# Nanobody design against a Microcystis RNA polymerase sigma-70 region 2 domain-containing protein

Target sequence: MLLSLNKTQNNSRQKHQSVTAEANLLKQLSLGEQKAFWSLWLSHQEYLYCRCINWMGGNRKDAEEALSRATIKAWEKLPIHAEKITNPQAWLTRMTHNVCVDIHREN

Starting nanobody, numbered sequentially along the chain: EVKLVESGGGLVQPGGSLRLSCAASGSISNFIFIGWYRQTPGKQRDLVADILGDGDTDYGDSVKGRFTISRDNTKNTVYLQMNSLKPEDTAVYYCYGVSSSPRDYWGQGTQVTVSS

Predicted starting complex, target first:
Amino acid sequence: MLLSLNKTQNNSRQKHQSVTAEANLLKQLSLGEQKAFWSLWLSHQEYLYCRCINWMGGNRKDAEEALSRATIKAWEKLPIHAEKITNPQAWLTRMTHNVCVDIHREN
Amino acid sequence: EVKLVESGGGLVQPGGSLRLSCAASGSISNFIFIGWYRQTPGKQRDLVADILGDGDTDYGDSVKGRFTISRDNTKNTVYLQMNSLKPEDTAVYYCYGVSSSPRDYWGQGTQVTVSS
């Protein structure tokens, strides 16, 4: 998120979230515990936004649109795929990239 | 710095097979995902297939069941096995990768032509 670029020091432990902790969130999602989505998504949201900025050529409006669509798509798709996901950041990055490609094709 | 080079394209009969290779000049373990897009003249690029570092794959609807993507980290190469080829698969196939740095990497493309 843009505001996090200027925030007081973020703890590096947030970026080293345990693989077991994310696996538990994915397990919860696969069982229909949809509130687990926000814990997982928010830990990746800033990273994904920065990727969207780059993929959309620095265009903030297009990057915000891409992230918004990616949030909705992840909400719908993560529970379906959760049991097979071993690297959620990579999975979300690929999915978000495909959203950016779709926006380019619409423009 | 990193370059992606496609090979294996060519002319093939409908129902035939081809195997495309994408060789990277650096380690493909540095890519979050790598895969293939294709483009016909005057059209936008379409996803063909991609593969994550952990082996998870995704496919475009029109190729699912016919194409298989795989990776060989020791050879720094990603493969696309294309079976049951159809005339509508005719396109330039581009290798494409996204690394942990915010740069996208594209190959120069290899032509695949499926003609009866």

All structures and binding effects described here are predicted by computation rather than measured in a laboratory.

1. The mutant L52D/D54W, in the binder's CDR2, ranks far lower than the starting design. L52 lies against target A90, W91 and R94, and D54 hydrogen-bonds to target loop residue T86. In the mutant the pose shifts: D52 touches target N87, W54 meets target V19 and N87, and binder D56 loses its salt bridge to R94. Either swap could be responsible. The starting design remains the parent sequence, the best so far and the basis for the next mutant.

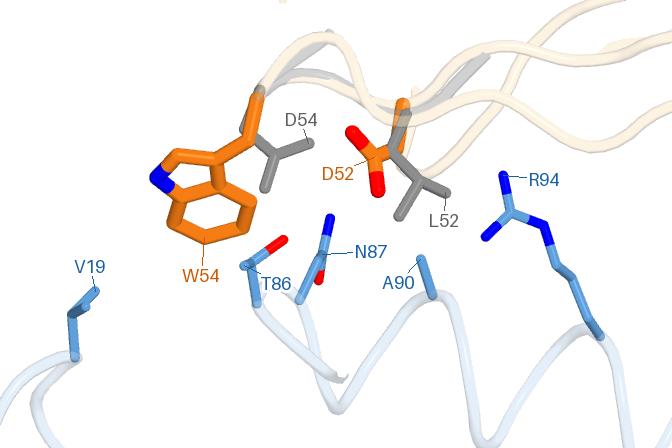
L52D/D54W near target T86, N87, A90 and R94, with the old binder overlaid on the new pose, old side chains gray, new ones orange and target residues blue. These views use one predicted model apiece and draw its polar contacts as dashes; some don't hold up in repeat predictions, and the text doesn't count them.

2. D50K is predicted to weaken binding greatly. In CDR2, D50 rests against target R94 and forms a salt bridge with it, whereas the mutant cannot be placed reliably on the target. Lysine probably turns an attraction between opposite charges into a repulsion.

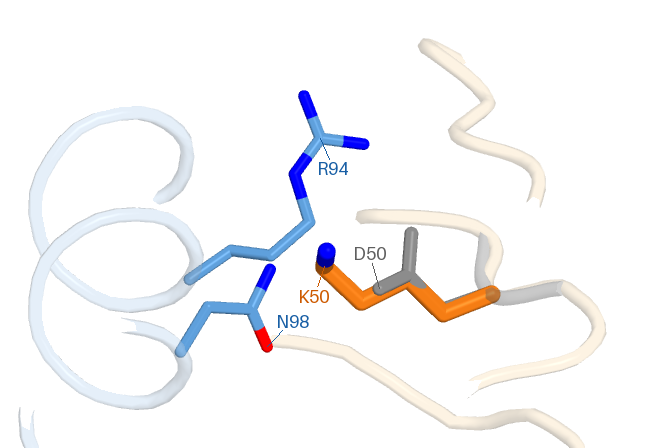
D50K, overlaid on the earlier pose, beside target R94 and N98.

3. With L52E, predicted affinity is much lower. Glutamate still touches target A90 and R94, even forming a salt bridge with the arginine, but gives up leucine's contact with W91. Binder D46 also loses its salt bridge to target R105. An added charge pair apparently cannot replace a good nonpolar fit here.

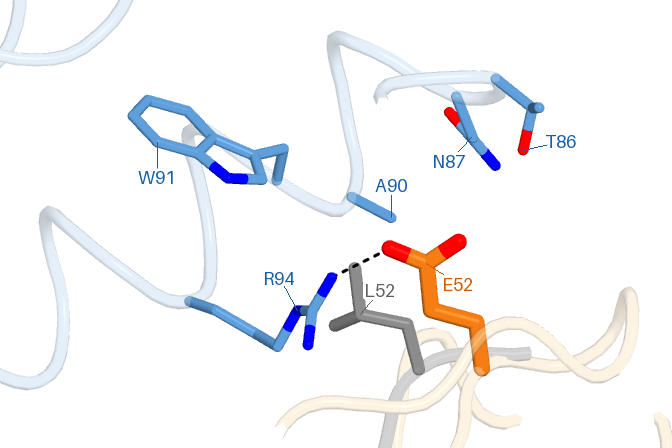
L52E with target A90, W91 and R94.

4. L52F/V98I comes out far behind in the prediction. The parent sequence has L52 on the target's A90/W91/R94 patch and CDR3 residue V98 on target W55, but the mutant has no dependable pose. Both swaps add hydrophobic bulk, so crowding is plausible at either site.

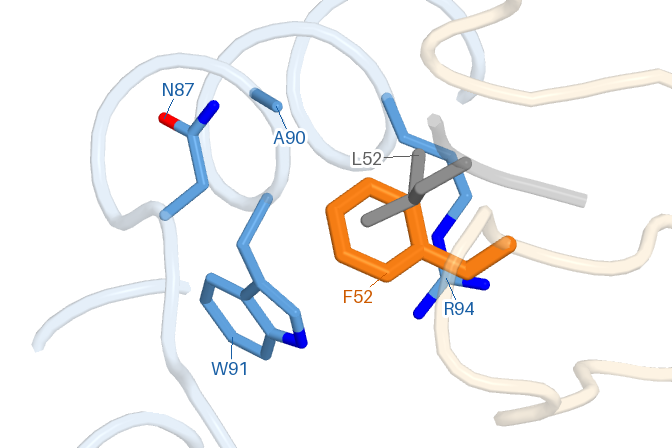
L52F with target N87, A90, W91 and R94.

5. S100N/P102K, in CDR3, is predicted to strengthen binding. S100 only grazes target R51, and P102 is just within reach of R51 and N54. N100 finds no lasting partner, but K102 lies against target Y47 and hydrogen-bonds to R51 through the backbone, while binder S99 and S101 lose their backbone bonds to that arginine. The framework gains contacts too: Q44 with target H104, D46 with R105 and L47 with N98. Removing proline may let the loop settle differently, though neither swap is tested alone. This mutant becomes the parent sequence.

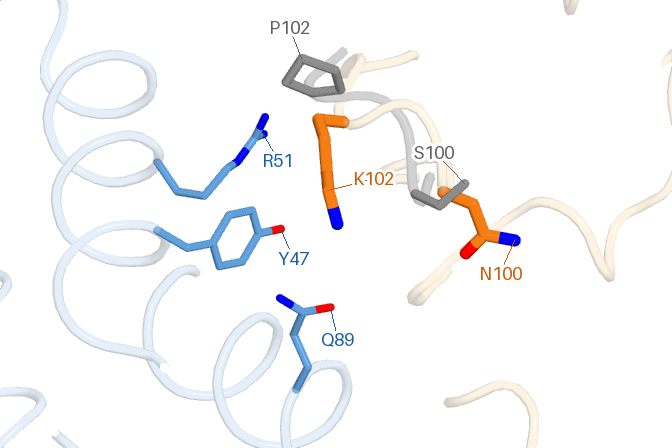
S100N/P102K near target Y47 and R51, with the old binder overlaid on the new pose.

6. D54R ranks far lower than the new parent sequence. Aspartate hydrogen-bonds to target T86, while the arginine mutant yields no trustworthy pose. A long, positive side chain seems a poor substitute for a short hydrogen-bond acceptor beside this target loop.

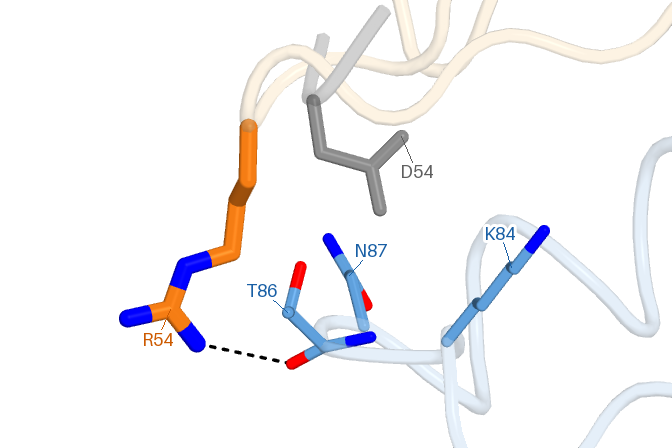
D54R with target K84, T86 and N87.

7. F33L/K102N is predicted to be very damaging. In CDR1, F33 spans target T93, R94 and H97, but leucine reaches only T93 and R94. N102 keeps lysine's contacts with target Y47 and R51 and adds a hydrogen bond to Y47. Elsewhere, binder Y37 and L47 lose their contacts with target N98. The missing aromatic ring is a likely cause, although this pair cannot establish that.

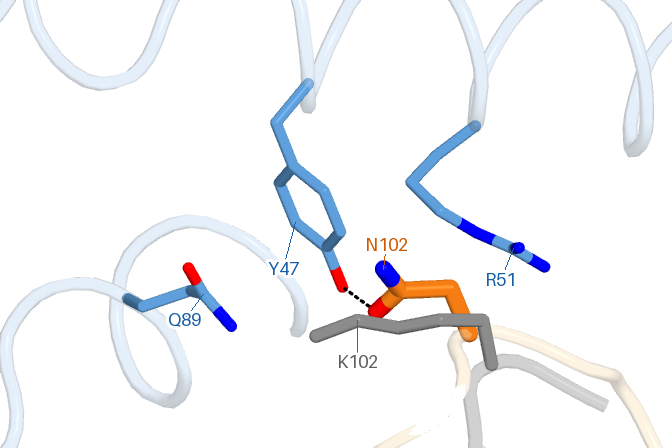
K102N with target Y47 and R51.

8. Predicted affinity is far lower for D50G. In the parent sequence, D50 both pairs with target R94 and hydrogen-bonds to N98; with glycine, no convincing pose emerges. Since removing the side chain is costly even without a positive charge, the carboxylate itself appears to matter.

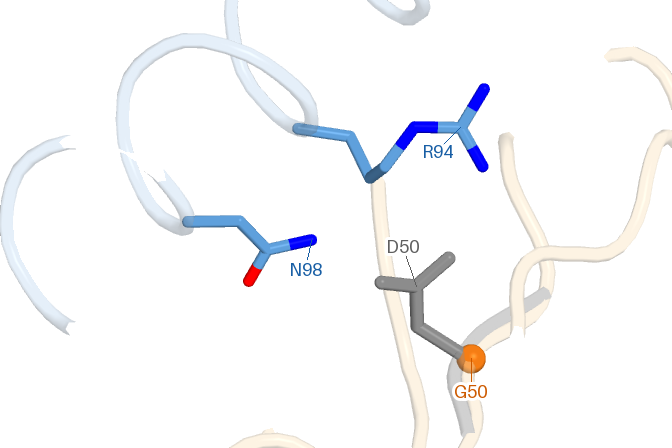
D50G, overlaid on the earlier pose, beside target R94 and N98.

9. D58N, in CDR2, ranks lower. Aspartate lies against target R94, whereas asparagine only brushes R94 and N98. Binder Q44 and L47 also lose their contacts with target H104 and N98. The two side chains have nearly the same shape, which suggests that negative charge is useful near this arginine.

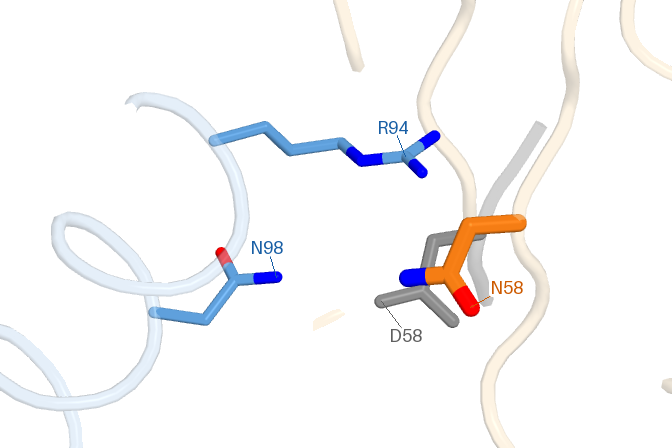
D58N with target R94 and N98.

10. D104G is predicted to weaken binding sharply. This CDR3 aspartate forms a salt bridge with target R51 and a hydrogen bond with W55, and glycine holds neither. Binder K102 picks up contacts with both target residues, but these apparently do not compensate. D104 probably anchors CDR3 to this helical surface.

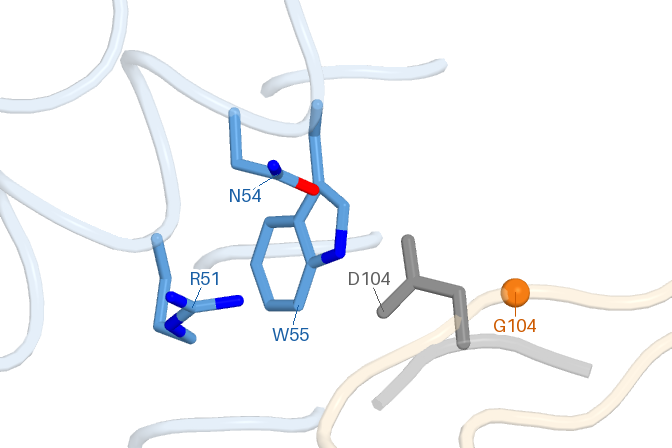
D104G with target R51, N54 and W55.

11. D58Y comes out behind in the prediction. Tyrosine keeps aspartate's contact with target R94 and extends to N98. Binder F33 and L47 gain contacts, while binder Y37 loses its hydrogen bond to N98 and its contact with target V101. As with asparagine, the lost charge may be the cost, despite the wider reach.

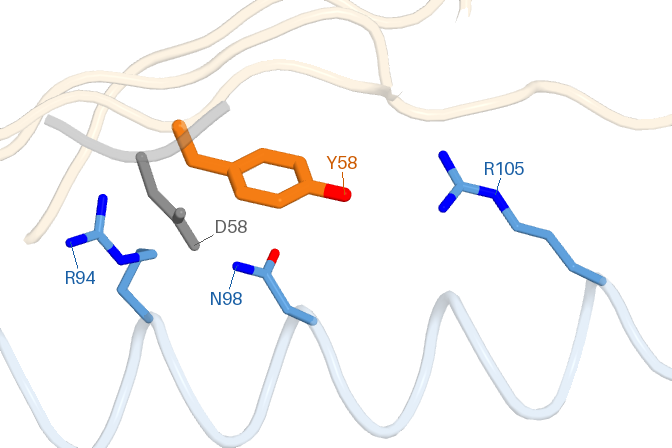
D58Y with target R94, N98 and R105.

12. F33Y/D58G ranks much lower. The parent sequence has F33 on target T93, R94 and H97, and D58 on R94, but the mutant's placement is too uncertain to assign contacts. Glycine again removes the charge at 58, and the tyrosine hydroxyl may fit poorly at 33. Their shares of the loss cannot be separated.

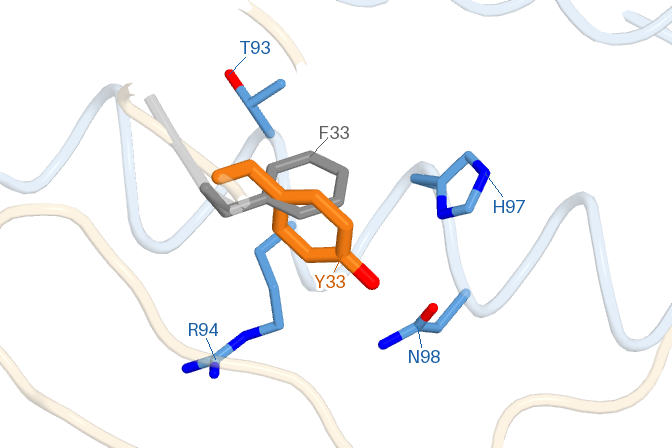
F33Y, overlaid on the earlier pose, beside target T93, R94, H97 and N98.

13. Y96L, at the base of CDR3, is predicted to be advantageous. Tyrosine lies against target H97 and hydrogen-bonds to W55; leucine keeps only the H97 contact. A backbone hydrogen bond to target R51 passes from binder K102 to S99. The contacts alone do not explain the gain, though a more compact nonpolar side chain may seat better against the histidine. Y96L joins S100N/P102K in the parent sequence.

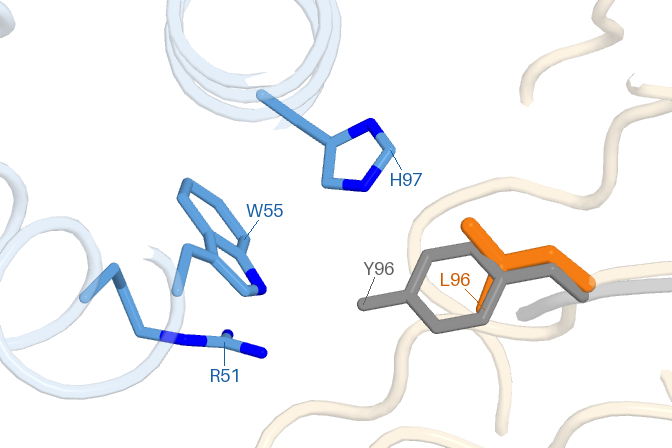
Y96L with target R51, W55 and H97.

14. K102N on its own is predicted to be tolerated, ranking about level with the parent sequence. Lysine now lies against target R51 and makes a backbone hydrogen bond to N54, whereas asparagine simply rests on N54. Positive charge therefore seems dispensable here. This also points to F33L as the main cost in mutant 7, although that mutant still had Y96. The parent sequence keeps K102.

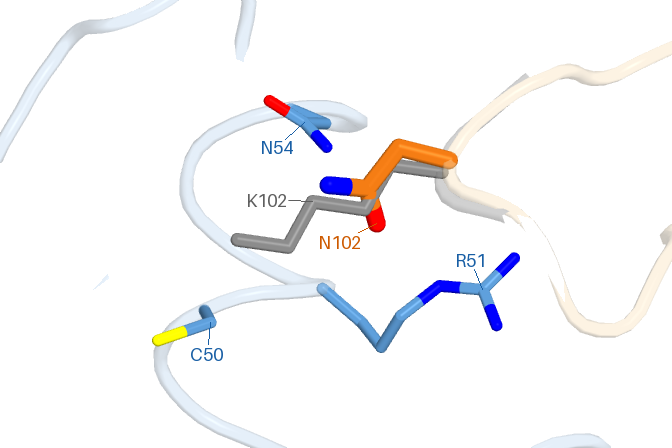
K102N with target C50, R51 and N54.

15. For L52M/L96V, predicted affinity is much lower. Methionine preserves leucine's contacts with target A90, W91 and R94, but valine no longer holds target H97. Binder D46 and L47 also loosen from target R105 and N98. Valine may be too short, though a cost from methionine cannot be excluded.

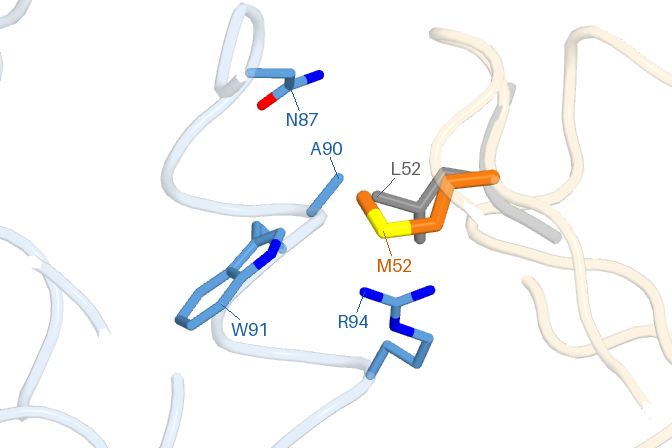
L52M with target N87, A90, W91 and R94.

16. L96N/K102V is predicted to weaken binding. Unlike leucine, N96 scarcely reaches target H97, and binder Y37 loses its hold on that histidine too. V102 stays against target R51, with its backbone hydrogen bond moving from N54 to W55. Poorer packing around H97 is a reasonable explanation, but neither swap is isolated.

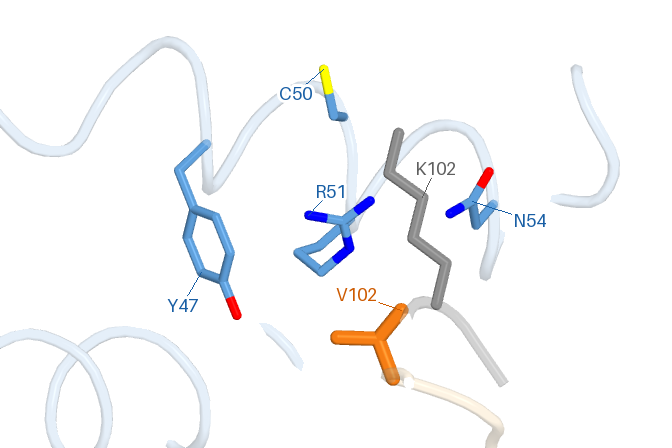
K102V with target Y47, C50, R51 and N54.

17. D58N/L96F comes out far behind in the prediction. N58 lies against target R94, which D58 only skims in this parent sequence, and F96 touches target H97 as leucine does. However, binder Q44, D46 and L47 lose their packing against target H104, R105 and N98. D58N already ranks lower on its own in mutant 9, and the bulkier ring at 96 may add to that cost.

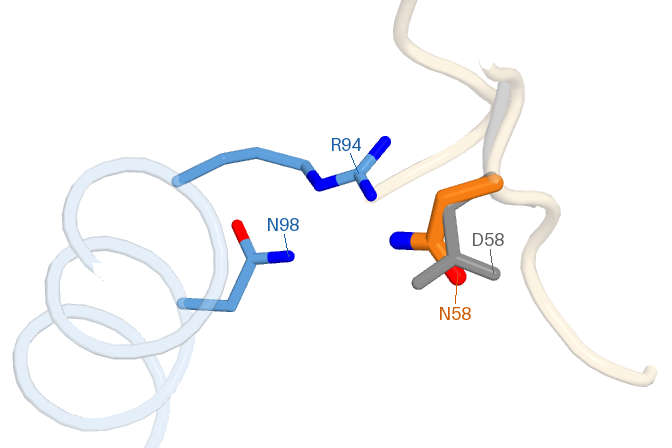
D58N with target R94 and N98.

18. D56E/K102G ranks lower. In CDR2, E56 retains aspartate's salt bridge to target R94 and adds a hydrogen bond to W91. G102 trades lysine's packing on target R51 and backbone bond to N54 for a backbone bond to R51. The lost side chain or a more flexible CDR3 could be responsible, but so could the longer acid at 56.

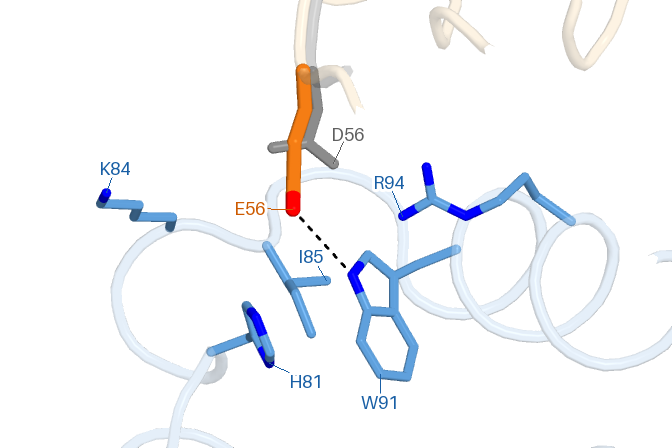
D56E with target W91 and R94.

The best design overall is mutant 13, which carries Y96L/S100N/P102K. It ranks far higher than the starting design, and its interface is predicted with confidence.

Final sequence: EVKLVESGGGLVQPGGSLRLSCAASGSISNFIFIGWYRQTPGKQRDLVADILGDGDTDYGDSVKGRFTISRDNTKNTVYLQMNSLKPEDTAVYYCLGVSNSKRDYWGQGTQVTVSS

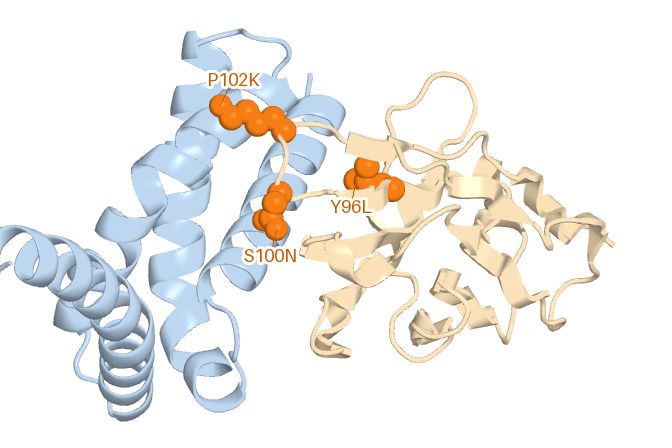
The final complex, with the target pale blue, the binder pale orange and the side chains that differ from the start as orange spheres.

For this target, the predictions favor short acidic side chains facing its arginines. Binder D50 and D56 form salt bridges with target R94, with D58 nearby, while binder D104 pairs with target R51 and hydrogen-bonds to W55. Binder D54 supplies an acceptor for target T86. The framework extends the interface, with Y37 on target H97, N98 and V101, L47 on N98, and Q44 and D46 on R105, although these binder positions are not varied.

Among the nonpolar contacts, the predictions favor leucine at binder 52 against target A90, W91 and R94, leucine at 96 against H97, and probably phenylalanine at 33 across T93, R94 and H97. Position 102 accepts lysine or asparagine. The swaps to avoid are those that remove or reverse the charge at 50, 54, 58 or 104, or put an acid at 52, even when the mutant appears to gain a new contact.